Target, endonuclease 4 from Bacillota: MELGISTDFDREFVVIEDRKRSLEQIAAAGFSHIHWCYEWDGEYIYAVSEMKQIREWMDEYGLKAKSLHASKGSSGAGGARIKRHYRKDYTSSLEPNRIAGVELIQNRVELAHIIGATEIVLHMYLPYEEFERNPDYKEIFYGQVYRSLDELMPFCAERNVRICIENLFEAPGELQIEQFTRLCRRYPESFLGLCLDTGHAYLVWGREFVEKLAVPFQDRIYSVHLHDNRGWGDRPGCGDAHRIPEDADFPWKELMPVLSRSAYENPLVLEVSMQAGDEPEDYLKRAYEAGQRLYQLQ

Starting minibinder, 74 residues: ELYAVDDALEQVDEDDREEVREYAEDKMNDDGELTYEEMYIVLFQFFSDNGYHIAAEANEPAQAVMQRVKEALQ

This is the structural model for those sequences.
């Protein structure tokens, strides 16, 4: 069965030459597809020549892109980044910042188009503390989100790209369900869906994520981040650990039949990170074997 | 279970404590306390924002601080 993996499995790859080597290693391990996962948080703008260079590297190694990780810009969910001079934020109440954030996302949509990816994964952080302090702010926030997504919709349609909003783990689960409900009600299946991140889902809902998130939105799951953890705790593998599927406690046997019945189109995509002492070749072999086992659970 | 932010800050590098406290201010209760999950998220966000890992999660350093907090309270 064909498999995809995020390009950032080796967390020490920071220069452009390492990115090409990452693709070579992924292909050598037997993966057929990538999730291009660089510049996923920040304000970098890819030049078209760089987009074409990435495509040339993919062609050299016989790789296809399933998806890529877009960038929300530099504003995180309620953290000290709000106090920094980061400007590109498609959810911003400041109109110039909102427009710049839309342009940042358009840059990622163009990259997806050039490398042949049909989905971009996008963070949409919820300022849930502000919703509590100011009850009117929720509708202001979503108003700005809708302005930005309305502008992105025709741009995405021209390029055959969907936006997939990722479930995160910082905001309360009920607010995340409201988020996906609002977005899926407003936007068509041709434009917007869910990126199901399994590690985040386990942290927020535990085993209840199947009933709370996966089943209700199964017709909108167009992207996945498949990885494992042991839930909350202070032991190795707890937290947002990005472990290889089946190495920890995520209930793969409960998810995989739901994903098989969902709108998700193969290949499956792993988003996993090497641990200290791992070697890339052996790590990718273990990840590949785990991905094949997940197919057998469908 | 609640943890005092000041106890967690004692396990954070001295140069980082003021900034980590800023991450905690919007989440802590009136007594300056957070749940384990909230404190992990604060640390995770801090490490992510401060260049700890471009391609990886801030999970390991956040877990390391929380382990030291737990050990210090025993």
């Amino acid at each position: 069965m064909e498999l995809g993996i995020s390009t950032d499995f080796d967390r020490e790859f920071v220069v452009i030459e390492d990115r090409k080597r990452s693709l070579e290693q992924i292909a050598a391990a037997g993966f057929s597809h990538i999730h291009w996962c660089y510049e996923w948080d920040g304000e970098y703008i890819y030049a078209v020549s760089e987009m074409k260079q990435i495509r040339e590297w993919m062609d050299e190694y016989g790789l296809k892109a399933k998806s890529l990780h877009a960038s929300k810009g530099s504003s995180g969910a309620g953290g000290a980044r709000i106090k920094r001079h980061y400007r590109k934020d498609y959810t911003s109440s400041l109109e110039p910042n909102r427009i710049a954030g839309v342009e940042l996302i358009q840059n990622r949509v163009e990259l997806a188009h050039i490398i042949g990816a049909t989905e971009i994964v996008l963070h949409m952080y919820l300022p849930y503390e502000e919703f509590e302090r100011n009850p009117d702010y929720k509708e202001i926030f979503y108003g700005q989100v809708y302005r930005s997504l309305d502008e992105l919709m025709p741009f995405c349609a021209e390029r055959n790209v969907r936006i997939c909003i990722e479930n995160l783990f910082e905001a309360p689960g009920e607010l995340q369900i409201e988020q996906f409900t609002r977005l899926c009600r407003r936007y068509p299946e041709s434009f917007l869906g869910l990126c199901l991140d399994t590690g985040h889902a386990y942290l927020v809902w535990g085993r209840e994520f199947v009933e709370k998130l996966a089943v209700p939105f199964q017709d909108r799951i167009y992207s996945v981040h498949l990885h494992d953890n042991r839930g909350w705790g202070d032991r190795p593998g707890c937290g947002d650990a990005h472990r290889i599927p089946e190495d920890a406690d995520f209930p793969w046997k409960e998810l995989m039949p739901v994903l098989s019945r969902s709108a998700y189109e193969n290949p499956l995509v792993l988003e996993v990170s090497m641990q200290a002492g791992d070697e890339p070749e052996d790590y990718l072999k273990r990840a590949y074997e785990a991905g094949q086992r997940l197919y057998q659970l469908q | 279970e609640l943890y005092a932010v000041d106890d967690a800050l004692e396990q954070v590098d001295e140069d980082d404590r003021e900034e980590v406290r800023e991450y905690a201010e919007d989440k802590m209760n009136d007594d300056g306390e957070l749940t384990y999950e909230e404190m992990y998220i604060v640390l995770f966000q801090f490490f992510s924002d401060n260049g700890y890992h471009i391609a990886a999660e801030a999970n390991e350093p956040a877990q390391a601080v929380m382990q030291r907090v737990k050990e210090a309270l025993q």

The site lay mostly on target loops. Binder helix 3 rested against target Phe169 and Trp232, helix 4 hydrogen-bonded to the target backbone between Gly233 and Asp240, and helix 2 formed salt bridges with target Glu129 and Arg133. All structures and effects on binding here were computed, so they are a model's estimates and not measurements. Each mutant was compared with the parent sequence, the best design up to that point. Residues are the binder's unless marked as the target's.

The first mutant, with phenylalanine in place of Tyr23, leucine in place of Ile41, serine in place of Asn59 and arginine in place of Gln67, was predicted to bind far more weakly than the parent sequence. Tyr23 had lain against target Gly79, Ile41 against target Phe169 and Glu170, and Gln67 had grazed target Asp234. Asn59 had hydrogen-bonded to the target backbone. No reliable bound structure emerged, and no single change could be blamed.

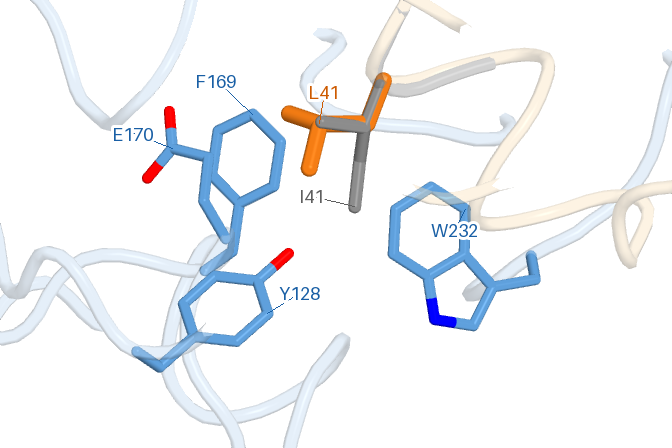
Leucine (orange) in place of Ile41 (gray), overlaid on the parent's pose, with target Tyr128, Phe169, Glu170 and Trp232 in blue. These views use one predicted model apiece and draw its polar contacts as dashes; the description keeps to bonds found in a majority of the models.

The mutant with phenylalanine in place of Asn59 showed poorer predicted binding. On helix 4, Asn59 had hydrogen-bonded to the backbone of target Cys238 and Asp240. The new ring could not be placed with confidence, but it lacks the amide that probably suited this loop.

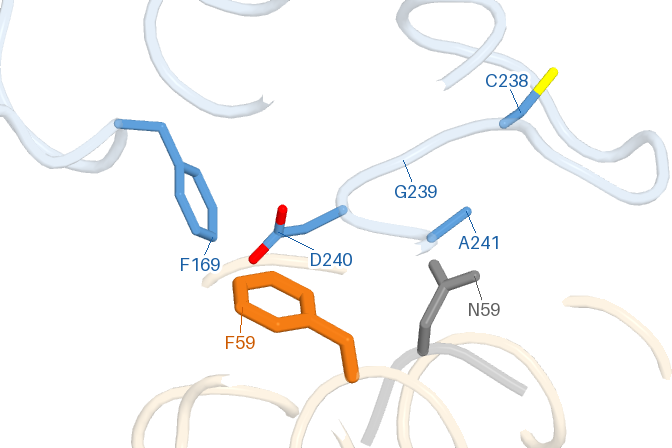
Phenylalanine in place of Asn59, with target Cys238, Gly239 and Asp240.

For threonine in place of Tyr23, tyrosine in place of Phe44, lysine in place of Glu60 and leucine in place of Gln63, the forecast was much worse binding. Phe44 had packed against target Phe169, Glu60 had paired with target Arg11, and Gln63 had hydrogen-bonded to the target backbone. A positive charge facing arginine may have hurt, but the pose was uncertain and the four effects were inseparable.

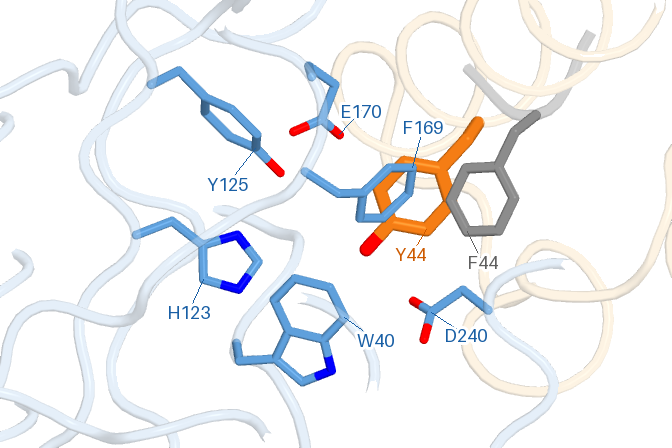
Tyrosine in place of Phe44, with target Trp40, Tyr125, Phe169 and Asp240.

Leucine in place of Ala56 left the binder's modelled hold far looser. This helix 4 alanine had only brushed target Arg11 and Ser273. The mutant had no dependable pose, though one plausible reading is that there was little room for a larger side chain.

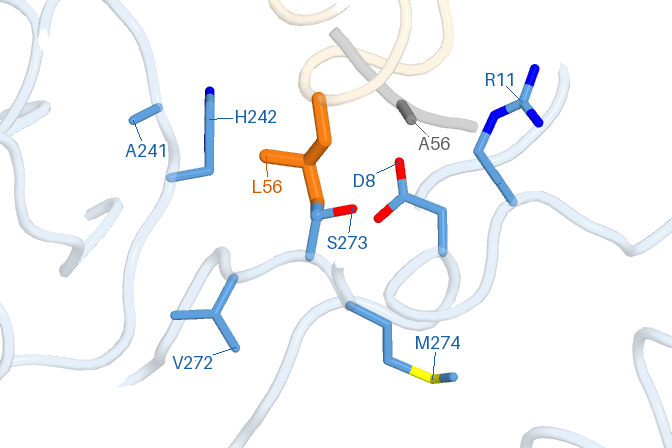
Leucine in place of Ala56, with target Arg11, His242 and Ser273.

With glutamine in place of Tyr36, computed binding went down sharply. The helix 3 tyrosine had lain against target Gly233 and Asp234 and hydrogen-bonded to their backbone. Glutamine's contacts were unresolved. It can also form hydrogen bonds, so the missing flat ring was the likelier cause.

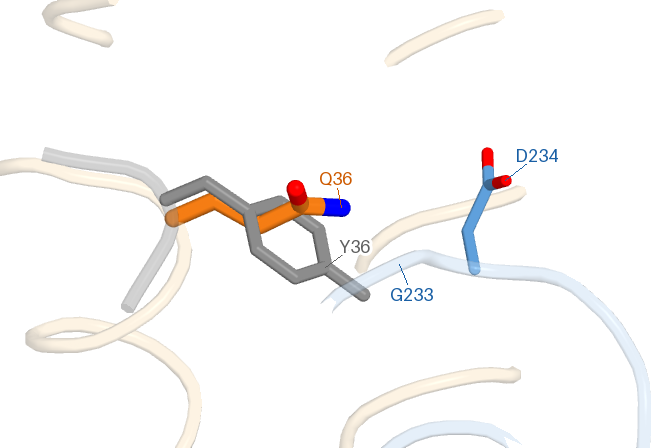
Glutamine in place of Tyr36, overlaid on the parent's pose, with target Gly233 and Asp234.

Serine in place of Ala56 weakened predicted binding, though less than leucine had. Again the complex was too uncertain to read. Serine adds just a hydroxyl, which suggested that the space near target Arg11 and Ser273 suited something both small and nonpolar.

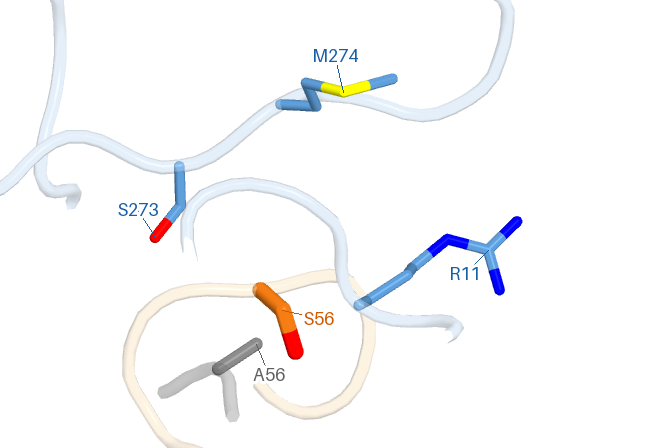
Serine in place of Ala56, with target Arg11, Ser273 and Met274.

The mutant with serine in place of Gln63 was expected to bind much more weakly than the parent sequence. From helix 4, Gln63 had hydrogen-bonded to the backbone of target Gly233 and Cys238 while leaning on target Asp234. Serine was presumably too short to span that loop, although no trustworthy pose confirmed this.

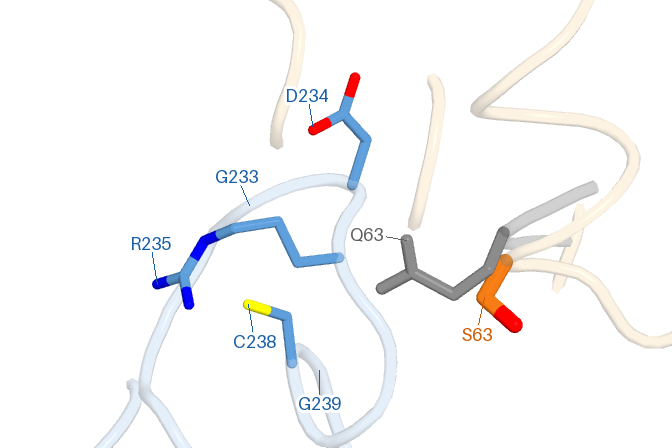
Serine in place of Gln63, overlaid on the parent's pose, with target Gly233, Asp234 and Cys238.

A mutant with glutamine in place of Glu22, phenylalanine in place of Asn50, methionine in place of Ala55 and valine in place of Ala56 showed far poorer computed binding. Glu22 had skimmed target Lys83, while Asn50 and Ala55 had made no lasting contact. The new contacts were undetermined. Crowding at position 56 would agree with the earlier mutants, but valine was not tested alone.

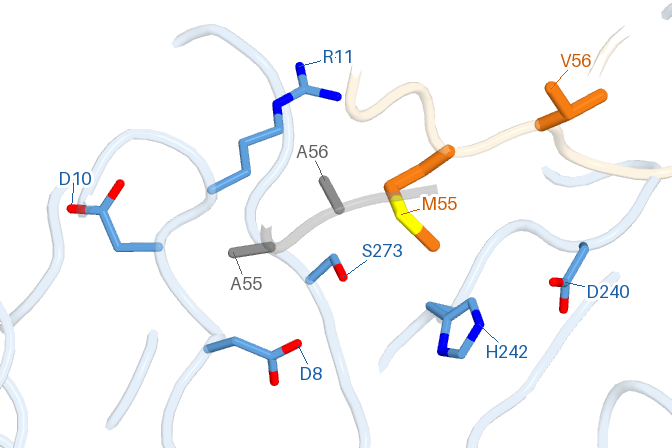
Methionine in place of Ala55 and valine in place of Ala56, overlaid on the parent's pose, with target Arg11, His242 and Ser273.

For lysine in place of Glu19, the prediction was worse binding. This helix 2 residue had no regular partner and the mutant no settled pose, so contacts did not explain the result. Repulsion from nearby target Arg84 was one possibility.

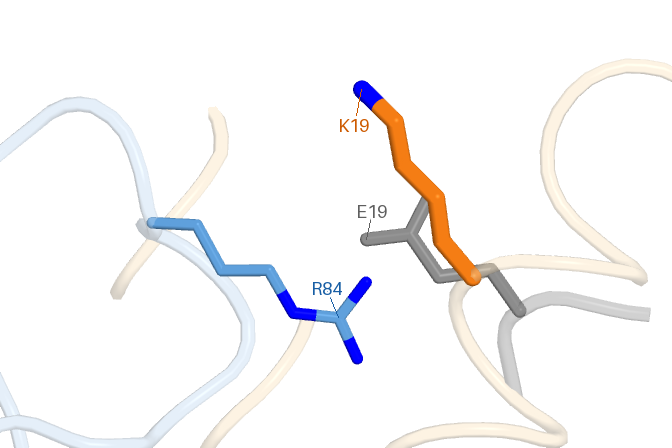
Lysine in place of Glu19, with target Arg84.

Glutamine in place of Glu19, alanine in place of Ile41, tryptophan in place of Asp49 and asparagine in place of Gln67 left the predicted hold much looser. On helix 3, alanine may have given up packing against target Phe169 and Glu170, and tryptophan removed a negative charge at the edge of target Arg84. With four changes and no credible pose, the cause stayed open.

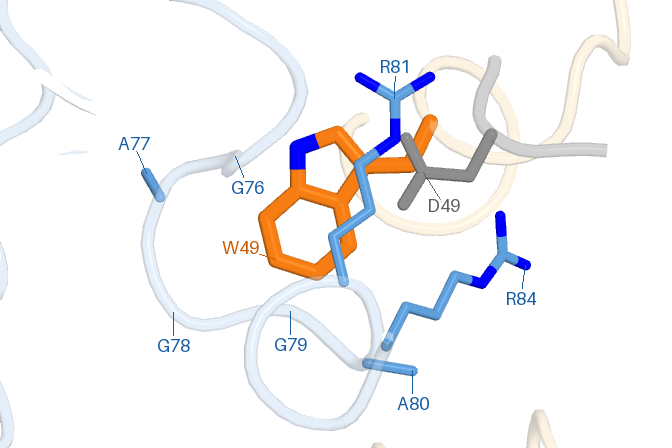
Tryptophan in place of Asp49, overlaid on the parent's pose, with target Gly79, Arg81 and Arg84.

With phenylalanine in place of Tyr36, modelled binding went up. The ring still rested on target Gly233 and Asp234 without the backbone hydrogen bonds, and Phe44 gained packing against target Asp240. Taken with the glutamine mutant, this implied that the ring mattered and the hydroxyl was dispensable. This mutant became the parent sequence.

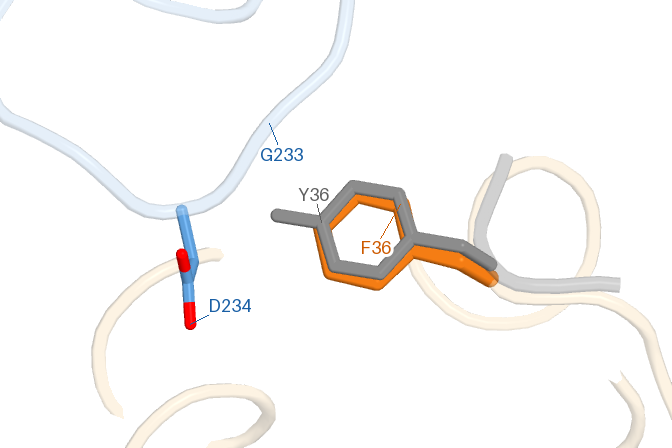
Phenylalanine in place of Tyr36, with target Gly233 and Asp234.

Methionine in place of Glu37 greatly weakened predicted binding. The helix 3 glutamate had lain against target Trp232. Methionine often suits an aromatic neighbour, yet it gave no convincing complex, and the old contact did not explain why. Glu37 was kept.

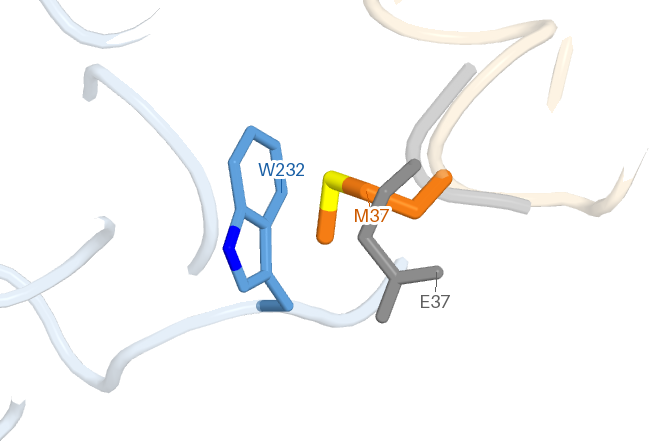
Methionine in place of Glu37, overlaid on the parent's pose, with target Trp232.

The mutant with alanine in place of Glu18 was predicted to bind more strongly than the parent sequence. Neither residue touched the target consistently, but His53 gained packing against target Asp41, and Gln67 against target Asp234. The effect was presumably indirect, perhaps from alanine steadying helix 2. The change was carried forward with Phe36.

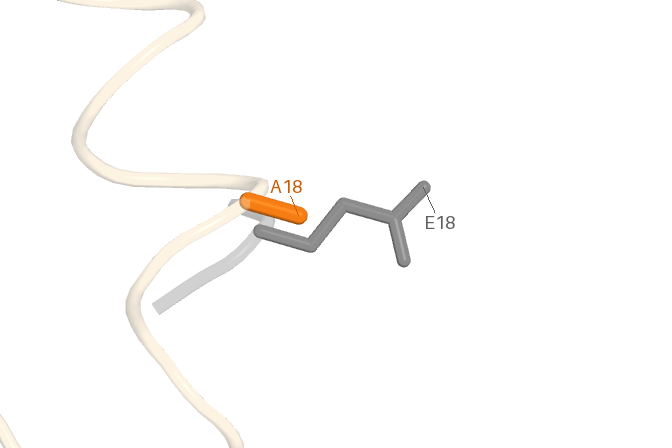
Alanine in place of Glu18, with no target residue near enough to draw.

A mutant with leucine in place of Ala8, arginine in place of Ser48, glutamine in place of Ile54 and lysine in place of Pro61 showed better predicted binding. On helix 3, Ser48 had hardly reached target Lys72, whereas Arg48 lay against target Trp40, a pairing that can allow cation–π attraction. Loop residue Ile54 had rested on target Asp8, while Gln54 hydrogen-bonded to the backbone of target Asp8 and Asp10 and packed against target Arg11. Positions 8 and 61 stayed off the interface, although removing proline may have helped helix 4.

Elsewhere, Asp26 gained a backbone hydrogen bond with target Arg133. Packing was lost between Asp26 and target Glu129, Ala56 and target His242, and Lys70 and target Asp234. All four changes were kept, and none could be credited alone.

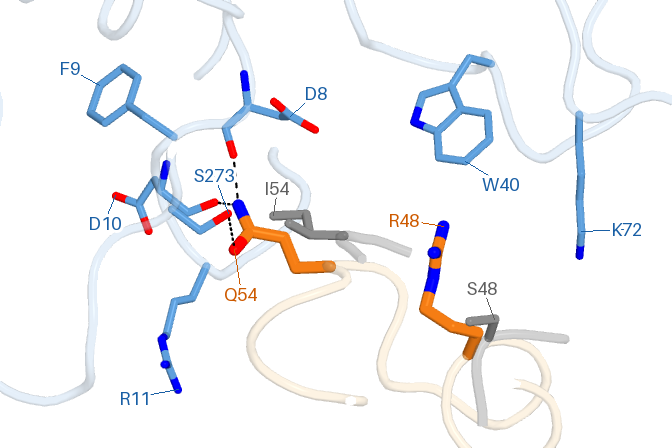
Glutamine in place of Ile54 and arginine in place of Ser48, with target Asp8, Asp10, Arg11 and Trp40.

The best design overall carried Leu8, Ala18, Phe36, Arg48, Gln54 and Lys61, and was predicted to bind far better than the start: ELYAVDDLLEQVDEDDRAEVREYAEDKMNDDGELTFEEMYIVLFQFFRDNGYHQAAEANEKAQAVMQRVKEALQ

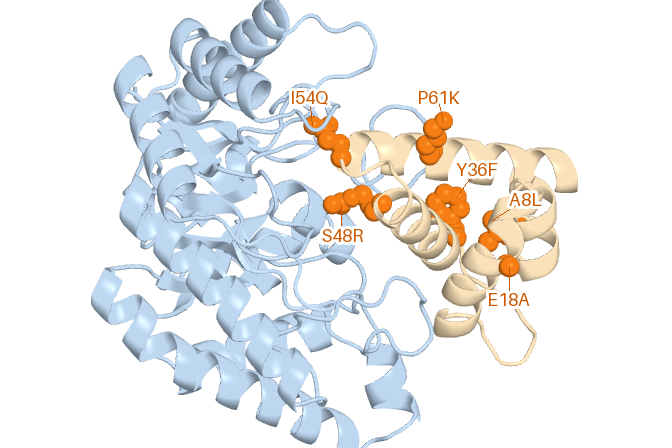
The final complex, with the target pale blue, the binder pale orange and the changed side chains as orange spheres.

Against this target, the predictions favored a largely nonpolar face on helix 3: phenylalanine at 36 against target Gly233 and Asp234, and Tyr40, Ile41 and Phe44 around target Phe169, with Glu37 retained beside target Trp232. On helix 4 they favored amides at 59 and 63 to meet the target's loop backbone, and alanine at 56. Salt bridges surrounded this core, including Glu19 to target Lys83, Asp26 to target Arg81 and Arg133, Glu60 to target Arg11, and Lys70 to target Asp234. Alanine at 18 was favored individually, but Arg48 and Gln54 only as part of a group. The predictions argued against losing the ring at 36, enlarging 56, shortening 63, or placing phenylalanine at 59, methionine at 37 or lysine at 19.